User: The target is a Pseudomonadota integrase DNA-binding domain-containing protein, possibly one domain of it: MALPRQKLTFERIRKFALSEGKTQAFLWDADVTSLACRATRGTKAFVFQSVYAGKTLRMTIGNINDWRIDDARAEARRLQTLIDTGIDPRIAKAEKNC

The starting binder is a nanobody: QVQLQESGGGLVQAGGSLRLSCAASGNISSLDVMGWYRQAPGKERELVAGILDEHYTGYADSVKGRFTISRDNAKNTVYLQMNSLKPEDTAVYYCAVIRFSRYGSRPPYRYWGQGTQVTVSS

The predicted pose of the binder on its target:
Amino acid sequence: MALPRQKLTFERIRKFALSEGKTQAFLWDADVTSLACRATRGTKAFVFQSVYAGKTLRMTIGNINDWRIDDARAEARRLQTLIDTGIDPRIAKAEKNC
Amino acid sequence: QVQLQESGGGLVQAGGSLRLSCAASGNISSLDVMGWYRQAPGKERELVAGILDEHYTGYADSVKGRFTISRDNAKNTVYLQMNSLKPEDTAVYYCAVIRFSRYGSRPPYRYWGQGTQVTVSS
């Protein structure tokens, strides 16, 4: 069964573990439905997932060690608004490099 | 906080053009998304076009190639150039501003204008 949605907290992310035999797992945020913590071998990251132009779009926001949960939520909301207004969020993210 | 006034609507024959304008008042940031939505009788409001800036625009499939969104930050105004108009484009057109909170716990604010009627006759 899929895990029920819960608010992401530092403790829930810390305890979240990749099950034996899996390559990735997701802990979805209850506050921002397009935001999850993705666990892979040795790494946890915030990811954004939604639908753009009829296809699933997933973007890595950043490592949990580099991002506060509130900042990850704000970014996920920004990306979702771009999608909701027809704007491809992948192009907008690329221009924030520095 | 944000007030929006649309203008430029009217009656036009199929194949014609109209340009909608939406002047925004109050505190508008270059990070706010602006856009146009429309609602035909008996239908739900739908996205027409969105803009963050000149490089980041989006369009509904039904208007791609015919409509162009643009933004003049000096005038706090968003425009919708509508060419090759069809009777199916008949609707009330609404200007929108979407403002992001810097706090992830707060949803974005959405501001709407009162709408301007566009009627395309065959």

Where do they meet?

Advisor: The site spans the target's helical residues from D70 to T85 and the loop that follows. The nanobody's CDR3 faces the helical part, while CDR1, CDR2 and framework residue L47 gather around target T85, with CDR2 reaching the loop. Numbering is sequential along each chain, not by an antibody scheme.

All structures and binding outcomes here come from computation, not experiment. Each round alters the parent sequence, the best design so far, and only improvements carry forward.

User: What do the CDR3 replacements Y103→T and S105→V do?

Advisor: Together they are predicted to be harmful. In the parent, Y103 grazes target D70 and A74, and the S105 backbone hydrogen-bonds to D70. The variant has no reliable pose. Branched side chains may distort this loop.

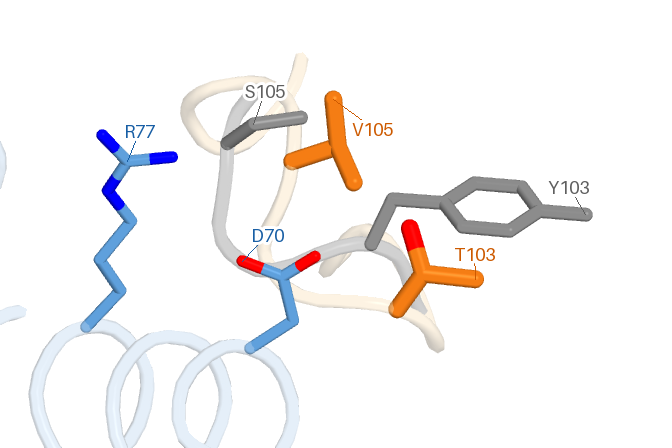
Y103→T and S105→V, with old side chains gray, new ones orange, and target D70 and R77 blue. In every panel, a dashed line is a polar contact in that particular model; the text goes by what most predictions agree on, which may be fewer bonds.

User: What about V33→I in CDR1 with G104→L in CDR3?

Advisor: This round is predicted to be very harmful. V33 rests against target T85, and the G104 backbone hydrogen-bonds to target D70 and R77. With both enlarged, the binder cannot be placed confidently, possibly through crowding.

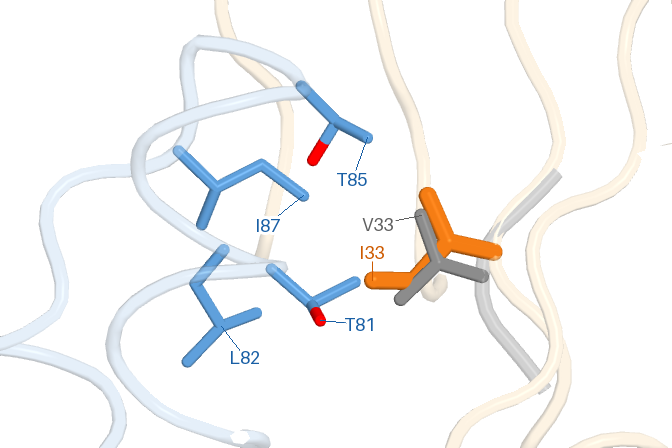
V33→I beside target T81, L82, T85 and I87.

User: And Y59→L in CDR2 with R110→K in CDR3?

Advisor: The pair is predicted to be harmless but brings no gain, so the parent sequence stays. Either residue at 59 only brushes target G86. Lysine loses arginine's salt bridge to target D84, suggesting that bridge is dispensable.

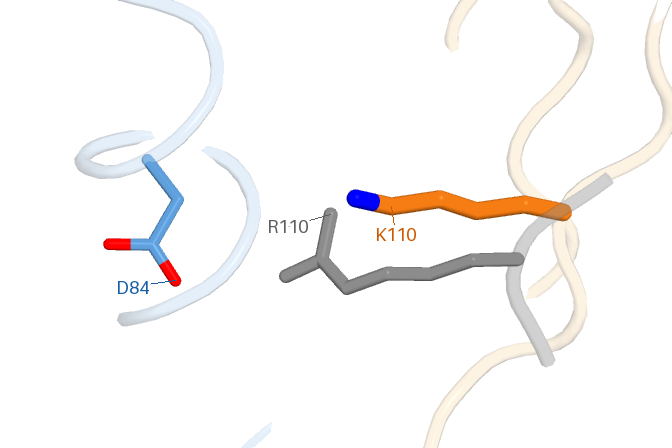
R110→K near target D84.

User: How do G58→I in CDR2 and P107→G in CDR3 fare?

Advisor: They are predicted to be strongly harmful. G58 lightly touches target T85, G86 and I87, and P107 skims target R77. No dependable pose remains, perhaps because of added bulk or a looser CDR3.

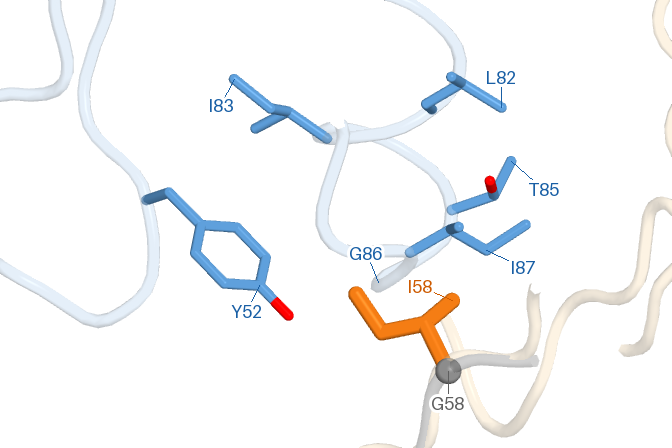
G58→I overlaid on the parent's pose, near target T85, G86 and I87.

User: Suppose CDR3 takes G104→S and R110→M?

Advisor: That is predicted to be very harmful. The parent's G104 backbone bonds to target D70 and R77, and R110 pairs with target D84. Serine restricts the backbone and methionine removes the charge, and either could contribute to the variant's uncertain placement.

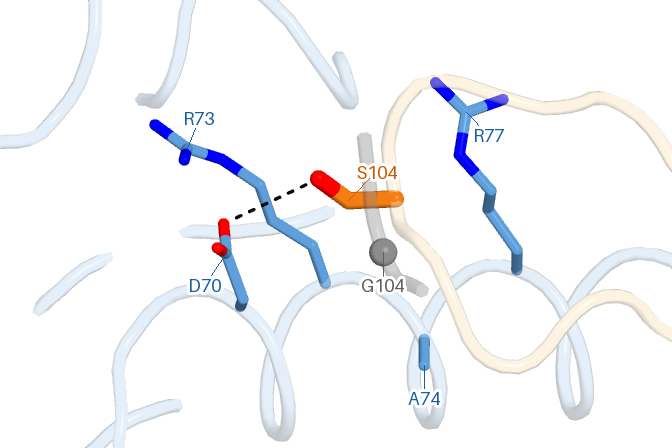
G104→S among target D70, R73, A74 and R77.

User: What happens with G50→N and Y59→K in CDR2?

Advisor: The combination is predicted to be severely harmful. G50 makes a backbone-to-backbone hydrogen bond with target T85, while Y59 grazes target G86. The variant lacks a convincing pose; such a close backbone approach may leave little room for asparagine.

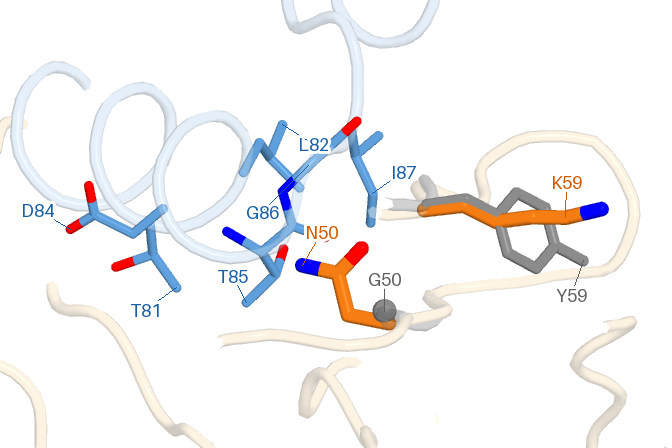
G50→N and Y59→K on the parent's pose, near target D84, T85 and G86.

User: And V33→E alone?

Advisor: It is predicted to be very harmful. Valine packs against target T85, whereas glutamate yields no trustworthy pose. Burying a charge at a packing contact is a likely cost.

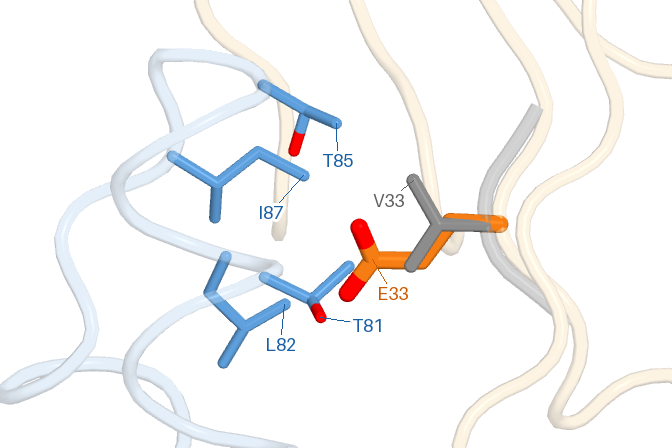
V33→E on the parent's pose, with target T81, L82, T85 and I87.

User: What of G50→F with P108→N in CDR3?

Advisor: These replacements are predicted to be highly harmful. G50 bonds to the backbone of target T85, and P108 brushes target T81. Afterward the binder has no clear placement. The ring may not fit, or CDR3 may miss proline's stiffness.

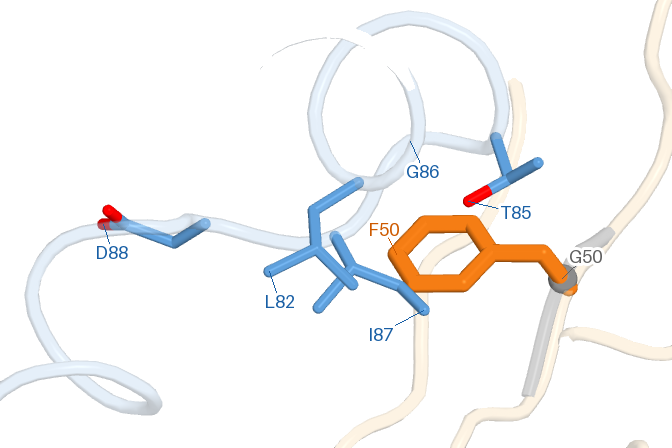
G50→F on the parent's pose, near target T85, G86 and I87.

User: How about G50→S and Y56→R, both in CDR2?

Advisor: This round is predicted to be helpful, and both enter the parent sequence. Like glycine, S50 hydrogen-bonds to the backbone of target T85, and it also packs against that residue. Y56 lies against target I91, A92 and E95, hydrogen-bonding to E95; R56 instead lies against I91 and K93. Elsewhere, V33 loses its packing on target T85, and R110 its bridge to target D84. A snugger CDR2 may outweigh those losses, though neither replacement can take sole credit.

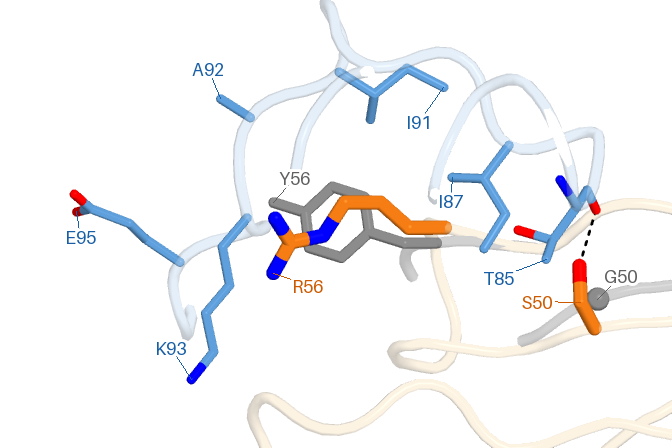
G50→S and Y56→R with target T85, I91, K93 and E95.

User: What comes of L31→D in CDR1 and F100→I in CDR3?

Advisor: They are predicted to be helpful, and both carry forward. L31 has no stable contact, but D31 forms a salt bridge with target K93. I100 packs against target R78 and T81, as phenylalanine does. V33 regains target T85, while I98 loses target T81. The gain could reflect the charge pairing, the smaller side chain, or both.

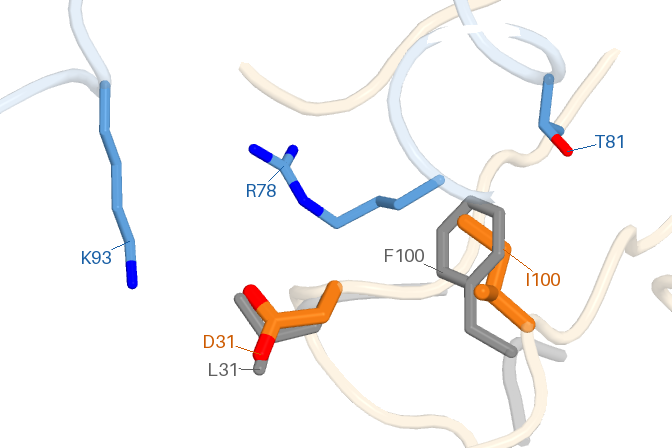
L31→D and F100→I with target R78, T81 and K93.

User: What does G104→S do by itself?

Advisor: It is predicted to be harmful. Glycine's backbone hydrogen bonds to target D70 and R77 give way to serine packing on target R73. New contacts, V33 with target I87 and P108 with target T81, do not compensate. Those bonds probably need a backbone shape that glycine adopts most easily.

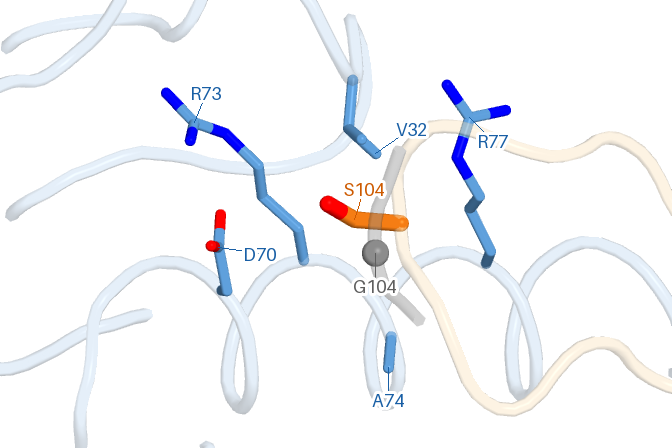
G104→S near target D70, R73 and R77.

User: And R56→L?

Advisor: Leucine there is predicted to be harmful. Arginine packs against target I91 and K93, despite the nearby positive charge of target R78. Leucine rests on target A92 instead, and binder S50 and L52 both lose target I87. Arginine's reach may help seat CDR2.

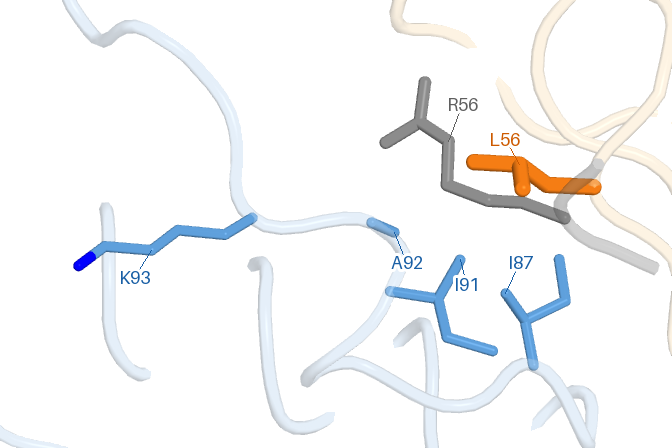
R56→L beside target I87, I91, A92 and K93.

User: What about D53→E in CDR2 with G104→A?

Advisor: The pair is predicted to be very harmful. D53 packs against target A94 and hydrogen-bonds to its backbone, whereas E53 lies against target K93. A104 loses the bonds to target D70 and R77, merely grazing A74 and R77. Binder L52 also loses target L82 and I87. These losses apparently outweigh new contacts from V33, R56 and I98 to target I87, I91 and T85, respectively.

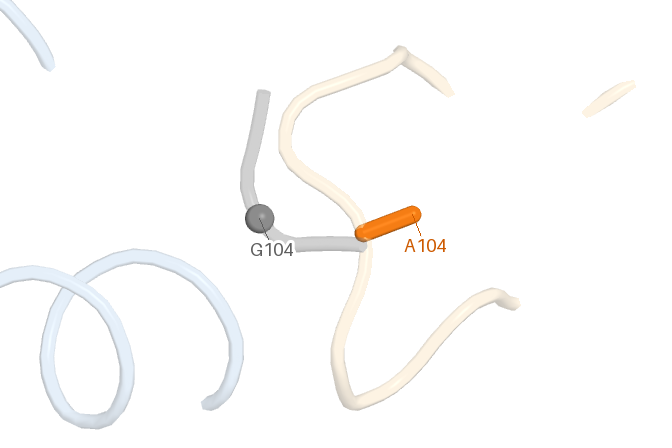
G104→A, with the parent binder overlaid on the variant's pose.

User: How do S50→L and G104→Q turn out?

Advisor: They are predicted to be strongly harmful. In the parent, S50 hydrogen-bonds to target T85 and nestles against T85 and I87, while G104 bonds to target D70 and R77. No reliable pose survives, plausibly because these spots suit small residues.

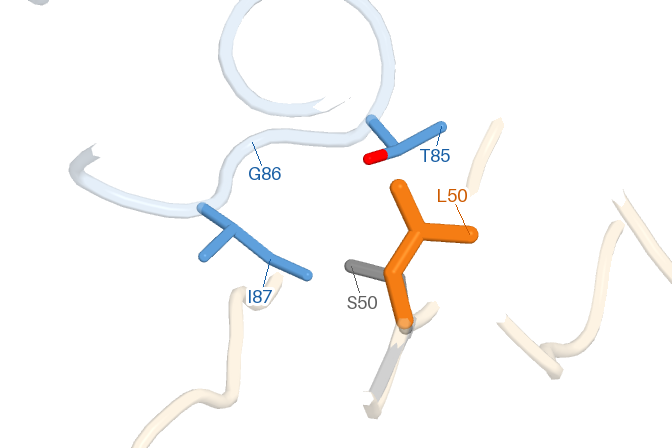
S50→L on the parent's pose, with target T85, G86 and I87.

User: And I100→T?

Advisor: This replacement is predicted to be helpful and joins the parent sequence. Threonine keeps isoleucine's packing on target R78 but gives up target T81, which binder I98 takes back. A smaller, polar side chain may suit this charged helix face and leave room for I98.

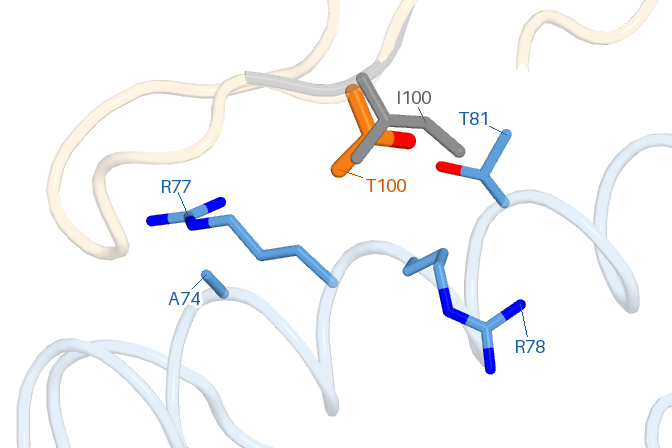
I100→T with target A74, R77, R78 and T81.

User: What does P108→F do?

Advisor: It is predicted to be very harmful. Proline and phenylalanine both only skim target T81, but G104 loses its backbone bond to target D70. Proline probably matters by shaping CDR3.

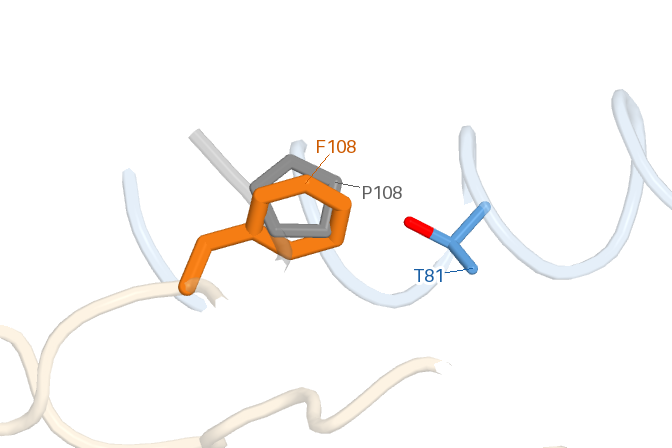
P108→F near target T81.

User: Suppose CDR2 takes S50→W and D53→M?

Advisor: That round is predicted to be severely harmful. S50 and D53 hydrogen-bond to the target backbone at T85 and A94, respectively, and the variant has no credible pose. Tryptophan may be too large, and methionine lacks aspartate's hydrogen-bonding oxygens.

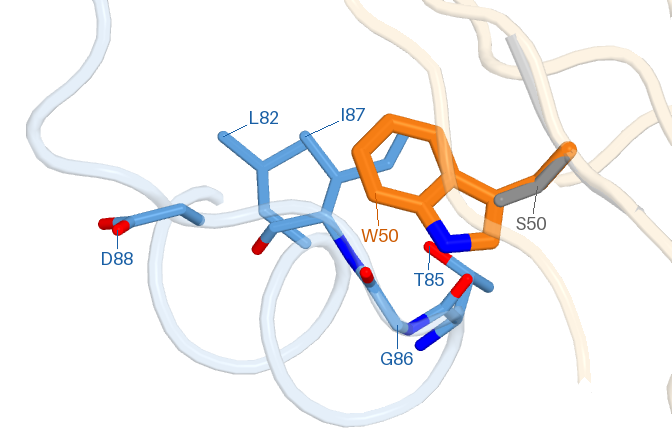
S50→W on the parent's pose, near target T85, G86 and I87.

User: What about R56→F with G104→E?

Advisor: Together they are predicted to be highly harmful. R56 lies along target I91 and K93, and G104 bonds to target D70 and R77, but the variant cannot be placed with confidence. Glutamate might strain the loop or repel D70; phenylalanine's share is unclear.

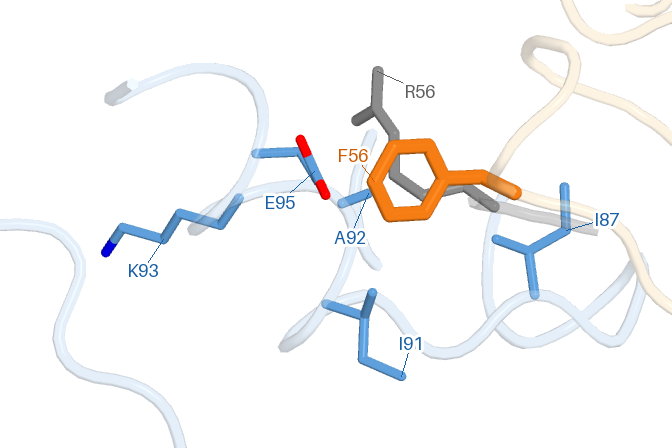
R56→F beside target I91, A92, K93 and E95.

User: And I51→D in CDR2 with R106→S in CDR3?

Advisor: These are predicted to be very harmful. I51 only brushes target I87, and R106 target R77, yet the variant has no dependable pose. The contacts do not explain this result.

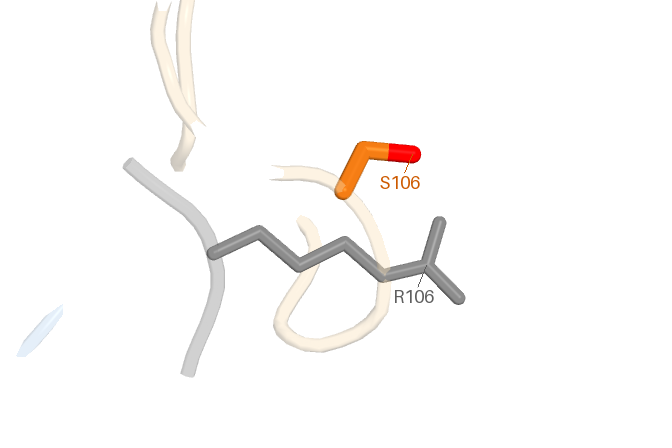
R106→S overlaid on the parent's pose.

User: Which design comes out best, and what does this target want?

Advisor: The best carries L31→D, G50→S, Y56→R and F100→T, and is predicted to bind far better than the start, with a confidently modelled interface: QVQLQESGGGLVQAGGSLRLSCAASGNISSDDVMGWYRQAPGKERELVASILDEHRTGYADSVKGRFTISRDNAKNTVYLQMNSLKPEDTAVYYCAVIRTSRYGSRPPYRYWGQGTQVTVSS

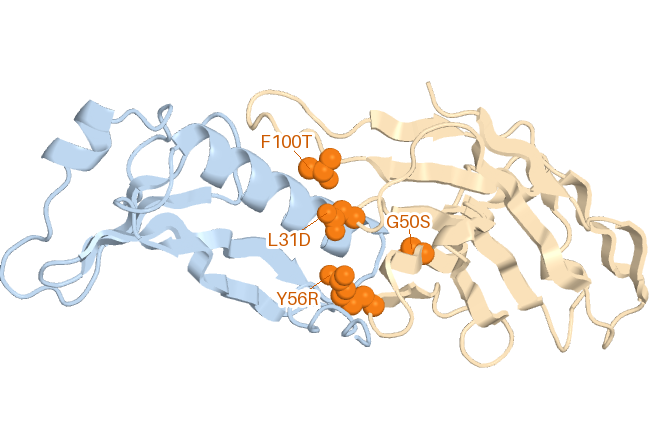
The final complex, with the target pale blue, the binder pale orange, and side chains that differ from the start as orange spheres.

The predictions favor a binder that holds both the helical face and the following loop. In CDR3, they favor glycine at 104 for backbone bonds to target D70 and R77, proline at 108, compact threonine at 100 against target R78, and I98 against target T81.

Around target T85, they favor nonpolar V33 and L47 and a small hydrogen-bonding serine at 50, with L52 covering target L82 and I87. Along the loop, long R56 reaches target I91 and K93, while D53 bonds to the backbone of target A94, against which E54 and H55 also pack. Salt bridges seem less central, since neither D31's nor R110's features in the final interface.

The predictions argue against replacing G104, or putting glutamate at 33, leucine at 56 or phenylalanine at 108. Residues larger than serine at 50 also look unfavorable, although that evidence comes only from paired replacements.